Biochemist: The target is an ABM domain-containing protein from Nocardioides, with this sequence: MMVRVWEYDVPEDSVADFERVYGADGAWAKLFSSSEGFEGTELFVSLSRPGHYLTVDRFQDEASWRRFQTDHRDAYLELDAASEGFTVSERELAGPDVG

The starting minibinder is: NEEEENNRRAIEKIKEVLGRRMEEFVEQVKDPELREQIRRKYEEVMEAFRRGDERYIELLEELRRLMEKALGGPVAAIFVRGLKKALVKLKKLQ

Here is the predicted structure of the unmutated complex.
């Protein structure tokens, strides 16, 4: 199983949009679900730091993630560009590209 | 090679999305003169960025103020924050 963990700082004016787009039933999860190996997304909010979030994206294996990247590159870039304004910062904490 | 072509396509796609998003926001502006001011300022940002002129950061703030006047603070902040982050990504791809 391959897991991607990302953290985000989200300003108050963007919390509703961020949760809608990054949540388990949001646009990111829907996009990932176009890959047969996608197993789900979870969204967590910090209880001690308002506006601080984690997402956990699960894929069957790294190959499933790499195939998604190859097959859906343009759609990924489209959604990424459309959603970047909802976060102040983002950082990958765990996953295939952490090094 | 294939890697360089993929980077070029990514750069072109990001630029296309940014232009489309700018027009989507501008279409919400009722005042045609203010719409044109916003378009022109956006073009100034992109040209300064293309030339490597760090003054594009100041132009981004000017763009934000125009959009705030036209569409309100939250909308302006979301658009300009996204644009700034996308420009940083474009620099890394080059």
């Amino acid at each position: 199983m391959m897991v991607r963990v990302w953290e985000y700082d989200v300003p108050e004016d963007s919390v509703a949009d961020f949760e809608r787009v990054y949540g388990a039933d949001g646009a990111w999860a829907k996009l990932f679900s176009s890959s047969e190996g996608f197993e789900g997304t979870e969204l967590f909010v910090s209880l001690s730091r308002p506006g601080h979030y984690l997402t956990v994206d699960r894929f069957q294996d790294e190959a499933s993630w790499r195939r998604f990247q190859t097959d859906h590159r343009d759609a990924y870039l489209e959604l990424d560009a459309a959603s970047e304004g909802f976060t102040v910062s983002e950082r990958e904490l765990a996953g295939p590209d952490v090094g | 090679n294939e890697e360089e072509e993929n980077n070029r396509r990514a750069i072109e796609k990001i630029k296309e999305v940014l232009g489309r998003r700018m027009e989507e926001f501008v279409e919400q502006v009722k005042d045609p003169e203010l719409r044109e001011q916003i378009r022109r300022k956006y073009e100034e940002v992109m040209e300064a960025f293309r030339r490597g002129d760090e003054r594009y950061i100041e132009l981004l703030e000017e763009l934000r103020r125009l959009m705030e006047k036209a569409l309100g603070g939250p909308v302006a902040a979301i658009f300009v924050r996204g644009l700034k982050k996308a420009l940083v990504k474009l620099k890394k791809l080059q």

Structural biologist: Every structure and outcome here is a computer prediction, unconfirmed by experiment.

Biochemist: The binder's R65, in helix 3, has no lasting contact with the target. Does R65K make the binder stickier?

Structural biologist: No, it is predicted to be about equally sticky. K65 also stays clear of the target and keeps the positive charge. The starting design remains the reference, the best so far.

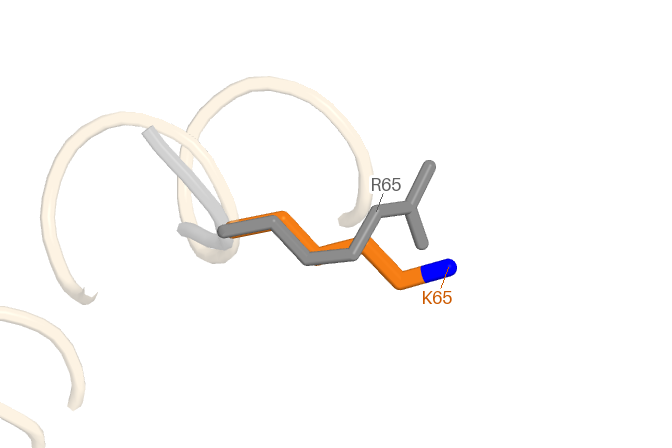
R65K, with no target residue near enough to draw; close-ups show old side chains in gray, new ones in orange and target residues in blue. Here and below, any dashes link polar atoms that lie close in one sampled model; only those that persist from model to model count as bonds in the text.

Biochemist: The binder's K85, in helix 4, hydrogen-bonds to the target's T87 and the backbone of E84 and T87, rests against E84 and forms a salt bridge with E90. Should I prioritize K85R?

Structural biologist: No, predicted binding falls sharply. Arginine keeps those interactions and also leans on E90, so the contacts don't explain the loss. Perhaps its broad tip fits less well than lysine's compact amine.

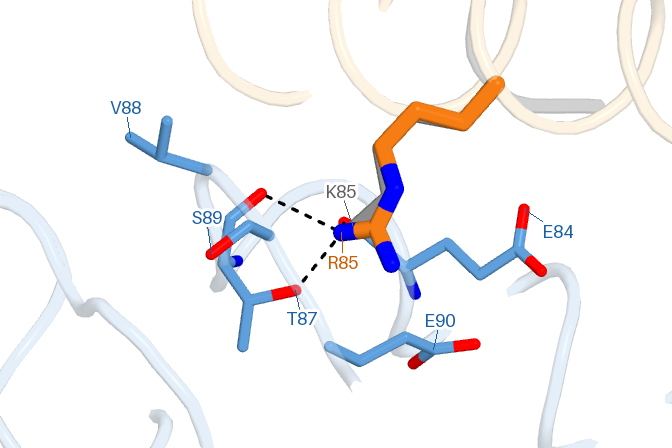
K85R with target residues E84, T87 and E90.

Biochemist: Predict complex formation with N6E and K85Y together. The binder's N6, in helix 1, only grazes the target's R73, while K85 has that polar network.

Structural biologist: It is predicted to be strongly disfavoured, and the binder has no reliable placement. Tyrosine cannot form the salt bridge with the target's E90, a plausible cause, though N6E may contribute.

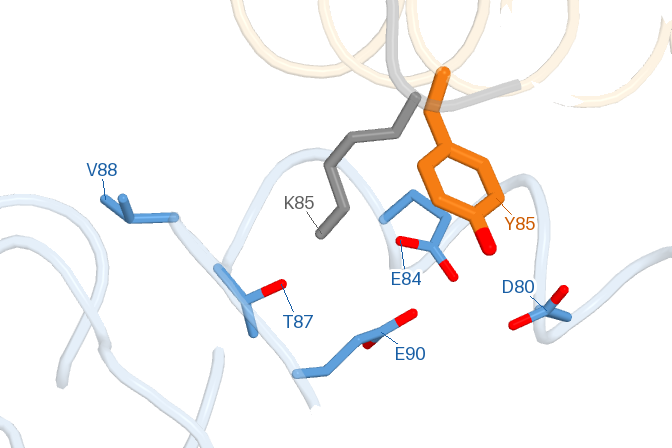
K85Y with target residues E84, T87 and E90.

Biochemist: The binder's I78, in helix 4, lies against the target's G85 and F86. Is the I78Q variant a weaker or stronger partner?

Structural biologist: Stronger, the prediction suggests. Glutamine keeps that packing and adds hydrogen bonds to the target's S14 and D17. Its amide probably satisfies polar neighbours that isoleucine cannot. This design becomes the reference.

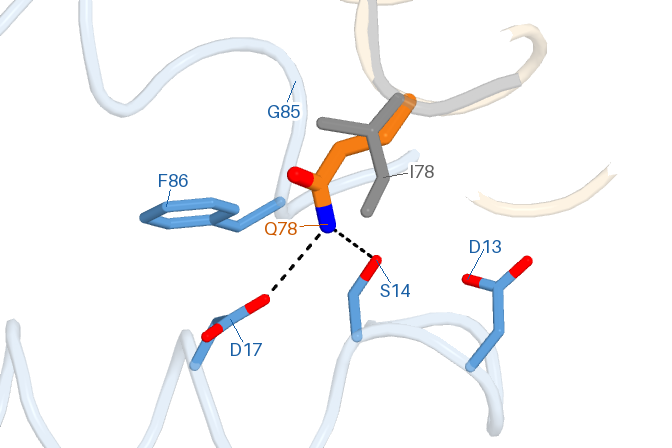
I78Q with target residues S14, D17, G85 and F86.

Biochemist: Rate K13Y with Q78N. The binder's K13, in helix 1, lies along the target's D74 and L77 and pairs with E78. Its Q78 has the contacts you just described.

Structural biologist: Very harmful, by prediction, with no trustworthy arrangement of the complex. Tyrosine removes a positive charge beside acidic residues, and the shorter asparagine may not reach glutamine's partners. Either could be responsible.

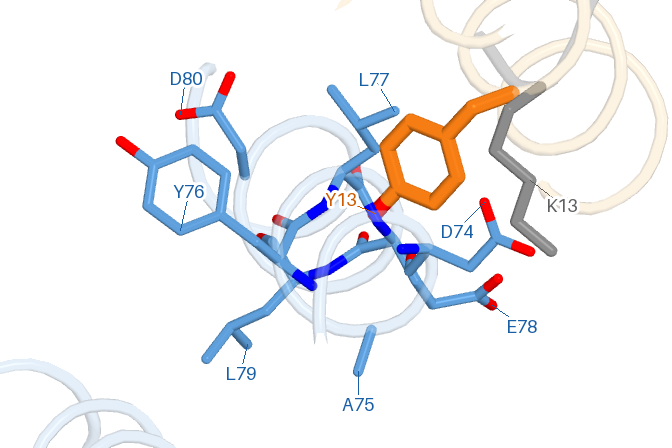
K13Y laid onto the reference pose, with target residues D74, L77 and E78.

Biochemist: In the reference, the binder's R21, in helix 1, rests on the target's A82 and hydrogen-bonds to its backbone. Does R21E make the binder stickier?

Structural biologist: No, it is predicted to be less sticky. The binder docks differently, with E21 against the target's S46 and L47, hydrogen-bonding to S46 and the L47 backbone. The original site is rich in acidic residues and may repel a glutamate.

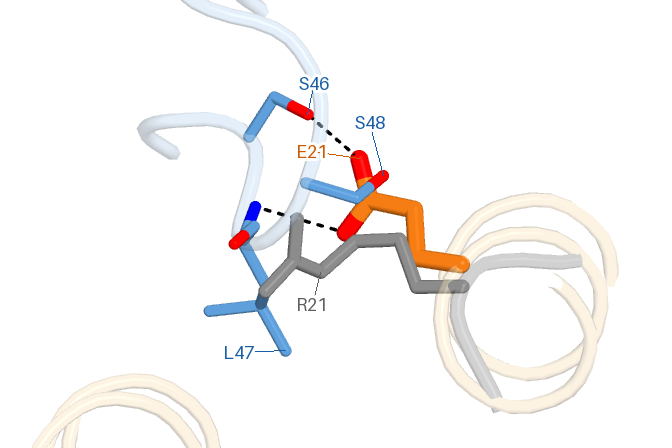
R21E with target residues S46 and L47, the old binder laid onto the variant's pose.

Biochemist: Should I prioritize R21N, putting a neutral amide in place of that same arginine on the target's A82?

Structural biologist: No, expected binding drops steeply. N21 only brushes the target's A81, the binder shifts, and its Q78 loses the hydrogen bonds to the target's S14 and D17. Avoiding negative charge is apparently not enough, so arginine's reach or positive charge may help seat the binder.

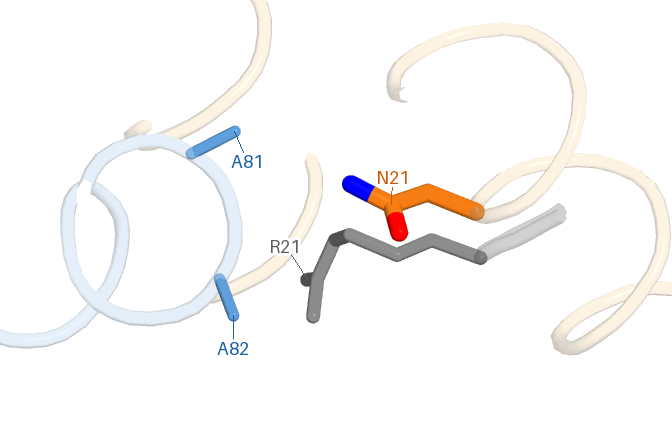
R21N with target residues A81 and A82.

Biochemist: The binder's F25, in helix 1, makes no consistent contact with the target. Predict the effect of F25K on complex formation.

Structural biologist: It is predicted to be favoured. K25 makes no consistent contact either, so the interface offers no direct explanation. Extra positive charge might suit this acidic target, or the helix might settle differently. F25K joins I78Q in the reference.

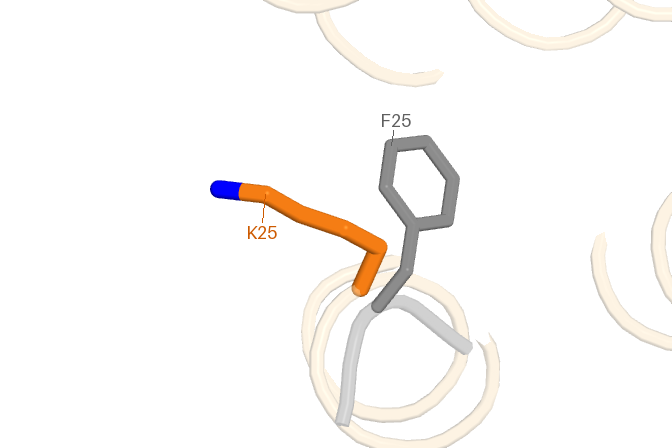
F25K, with no target residue near enough to draw.

Biochemist: The binder's E27, also in helix 1, sits off the interface. Is the E27A variant a weaker or stronger partner?

Structural biologist: Neither, as modelled. A27 stays off the interface too. Removing a negative charge changes little here, which cautions against explaining everything by net charge. The reference stands.

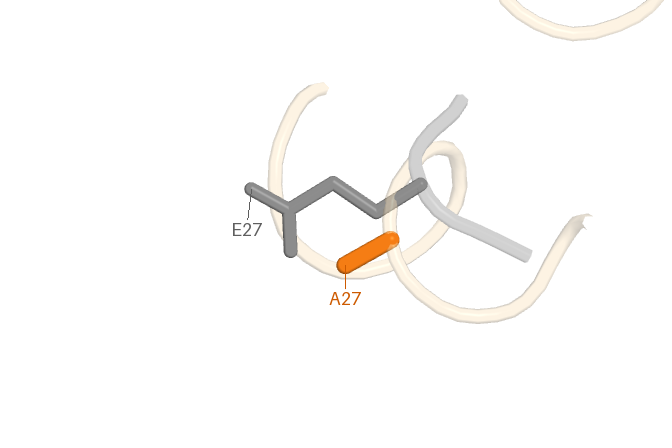
E27A, with no target residue near enough to draw.

Biochemist: Rate R20H with R21Y. In the binder's helix 1, R20 forms a salt bridge with the target's E78, and R21 rests on A82.

Structural biologist: Very harmful, the prediction says. H20 has no stable partner, and Y21 scarcely reaches the target's A82. Rings that are largely uncharged seem poor substitutes for long, flexible, positive side chains here, but the two effects can't be separated.

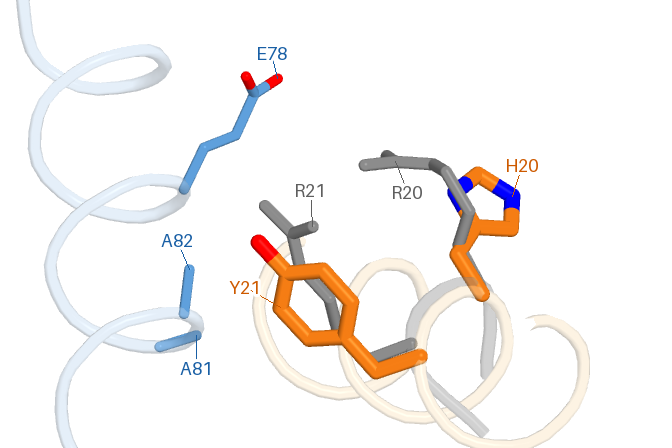
R20H and R21Y with target residues E78, A81 and A82.

Biochemist: In the binder's helix 4, P74 just brushes the target's D13. R81 pairs with D13, hydrogen-bonds to S14 and the G85 backbone, and lies against P11 and V88. Do P74A and R81K together make the binder stickier?

Structural biologist: No, it is predicted to be far less sticky, and its position becomes uncertain. Lysine keeps the charge but may be unable to bridge several partners as arginine's guanidinium does. Losing the proline could also alter the helix.

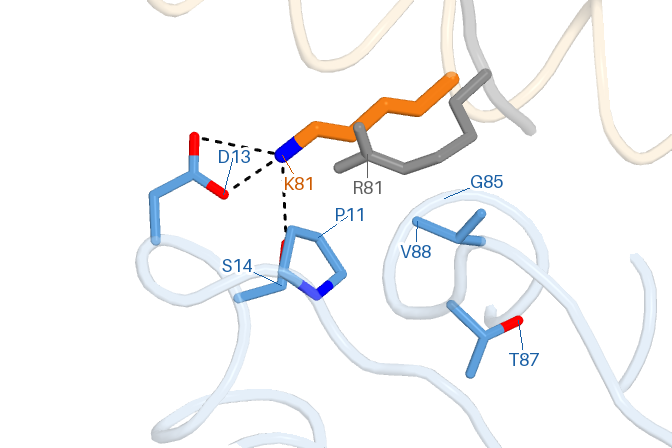
R81K with target residues P11, D13, S14, G85 and V88.

Biochemist: In the binder's helix 1, R9 sits near the target's R73, a like charge, and V17 touches E78 and A81. Should I prioritize R9Q with V17I?

Structural biologist: Yes, predicted binding rises. Q9 hydrogen-bonds to R73, and I17 lies against the target's L77 and E78. The binder's R21 gains contact with A81, while its K13 loses the salt bridge to E78. Relieved repulsion and fuller hydrophobic packing are both plausible, and neither mutation can take sole credit. Both enter the reference.

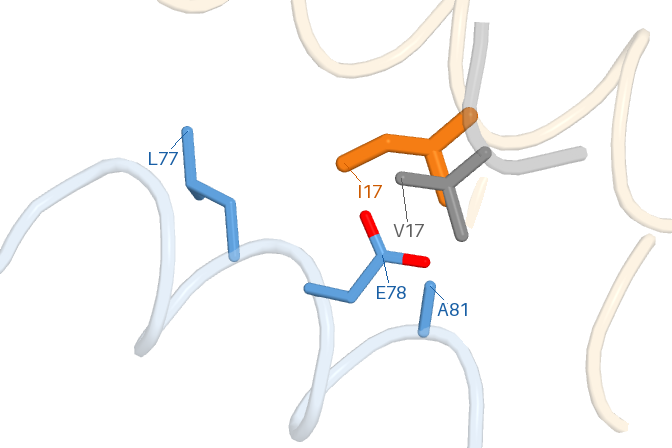
V17I with target residues L77, E78 and A81.

Biochemist: Predict complex formation with R21L and A86S. The binder's R21 now rests on the target's A81 and A82, while its A86, in helix 4, has no regular partner in the reference.

Structural biologist: It is predicted to be strongly disfavoured, with no dependable docking. Leucine might seem suited to alanines, but it lacks arginine's length and charge. That fits the earlier losses at position 21, though this pair alone can't clear A86S.

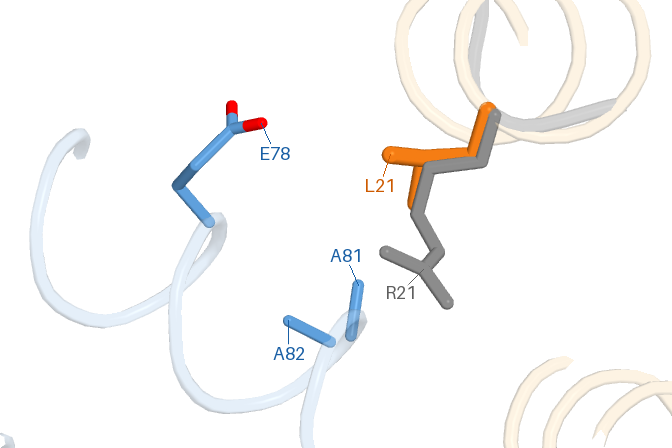
R21L laid onto the reference pose, with target residues E78, A81 and A82.

Biochemist: In helix 1, the binder's K13 lies along the target's D74 and L77, and its I14 also touches L77. Is the variant with K13E and I14L a weaker or stronger partner?

Structural biologist: Much weaker, as predicted, and no convincing binding mode emerges. Glutamate near the target's D74 and E78 probably brings repulsion, and leucine's different branching could disturb the fit against L77. Their shares are unknown.

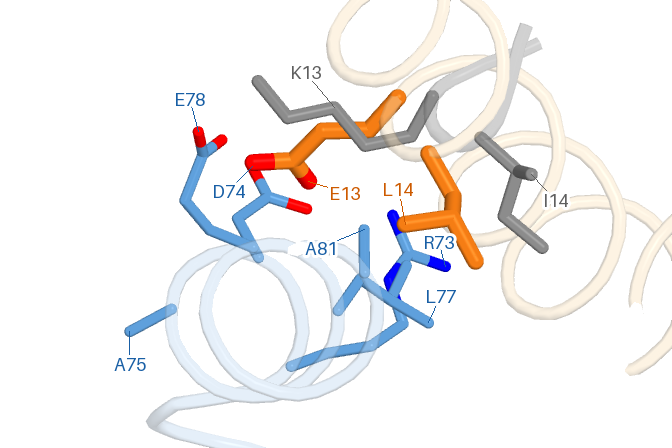
K13E and I14L laid onto the reference pose, with target residues D74, L77 and E78.

Biochemist: Rate A86S alone, replacing that binder alanine with no regular partner.

Structural biologist: Most likely neutral, by prediction. S86 only skims the target's E84, and the reference is unchanged. This points to R21L as the main cause of the loss when the two are combined.

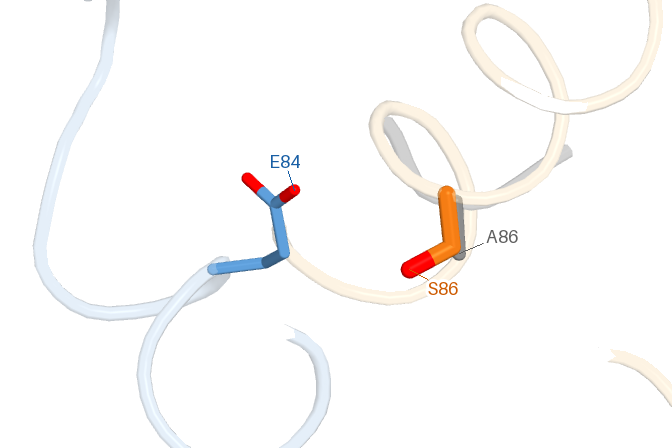
A86S with target residue E84.

Biochemist: The binder's A70, in helix 3, has no persistent contact with the target. Does A70G make the binder stickier?

Structural biologist: No, it is computed to be about equally sticky. G70 makes no persistent contact either. Glycine can destabilize helices, but no cost is apparent here, and the reference stays.

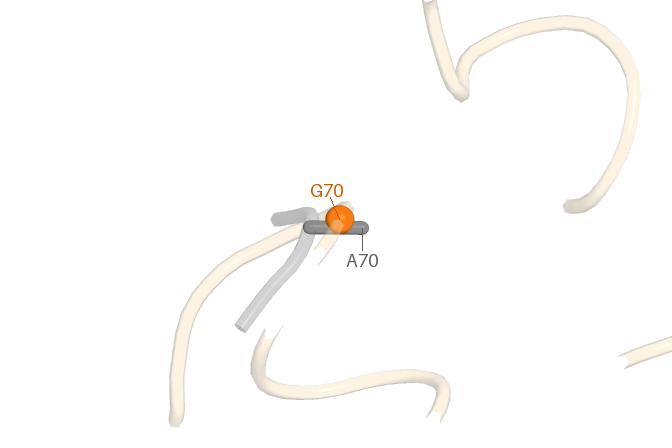
A70G, with no target residue near enough to draw.

Biochemist: Which design is best overall?

Structural biologist: The one carrying R9Q, V17I, F25K and I78Q. It is predicted to bind far better than the start, with a confidently modelled interface: NEEEENNRQAIEKIKEILGRRMEEKVEQVKDPELREQIRRKYEEVMEAFRRGDERYIELLEELRRLMEKALGGPVAAQFVRGLKKALVKLKKLQ

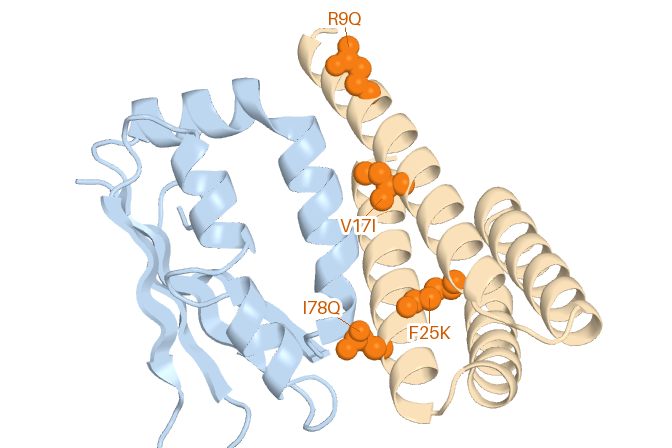
The final complex, with the target in pale blue, the binder in pale orange and side chains that differ from the start as orange spheres.

Biochemist: What does this target want from a binder?

Structural biologist: The predictions favour two helices offering positive side chains to a mostly acidic surface. On binder helix 1, they favour neutral, polar Q9 opposite the target's R73 together with hydrophobic I17 against L77 and E78. The binder's K13 and I14 also cover L77, its R20 pairs with E78, and its R21 rests on A81 and A82. They also prefer lysine to phenylalanine at binder position 25, for unclear reasons.

On helix 4, they favour glutamine at 78, which packs while hydrogen-bonding to the target's S14 and D17. The binder's R81 links the target's D13, S14 and G85, its K85 engages E84, T87 and E90, and its K89, never varied, pairs with D80 and E84.

The clearest things to avoid are replacing the binder's R21 or K85, where even arginine is predicted to cost a great deal. Changes at binder positions 13, 14, 20 and 81 also look risky, though they appear only in pairs. Shape seems to matter along with charge, so a conservative swap at this interface should not be assumed safe.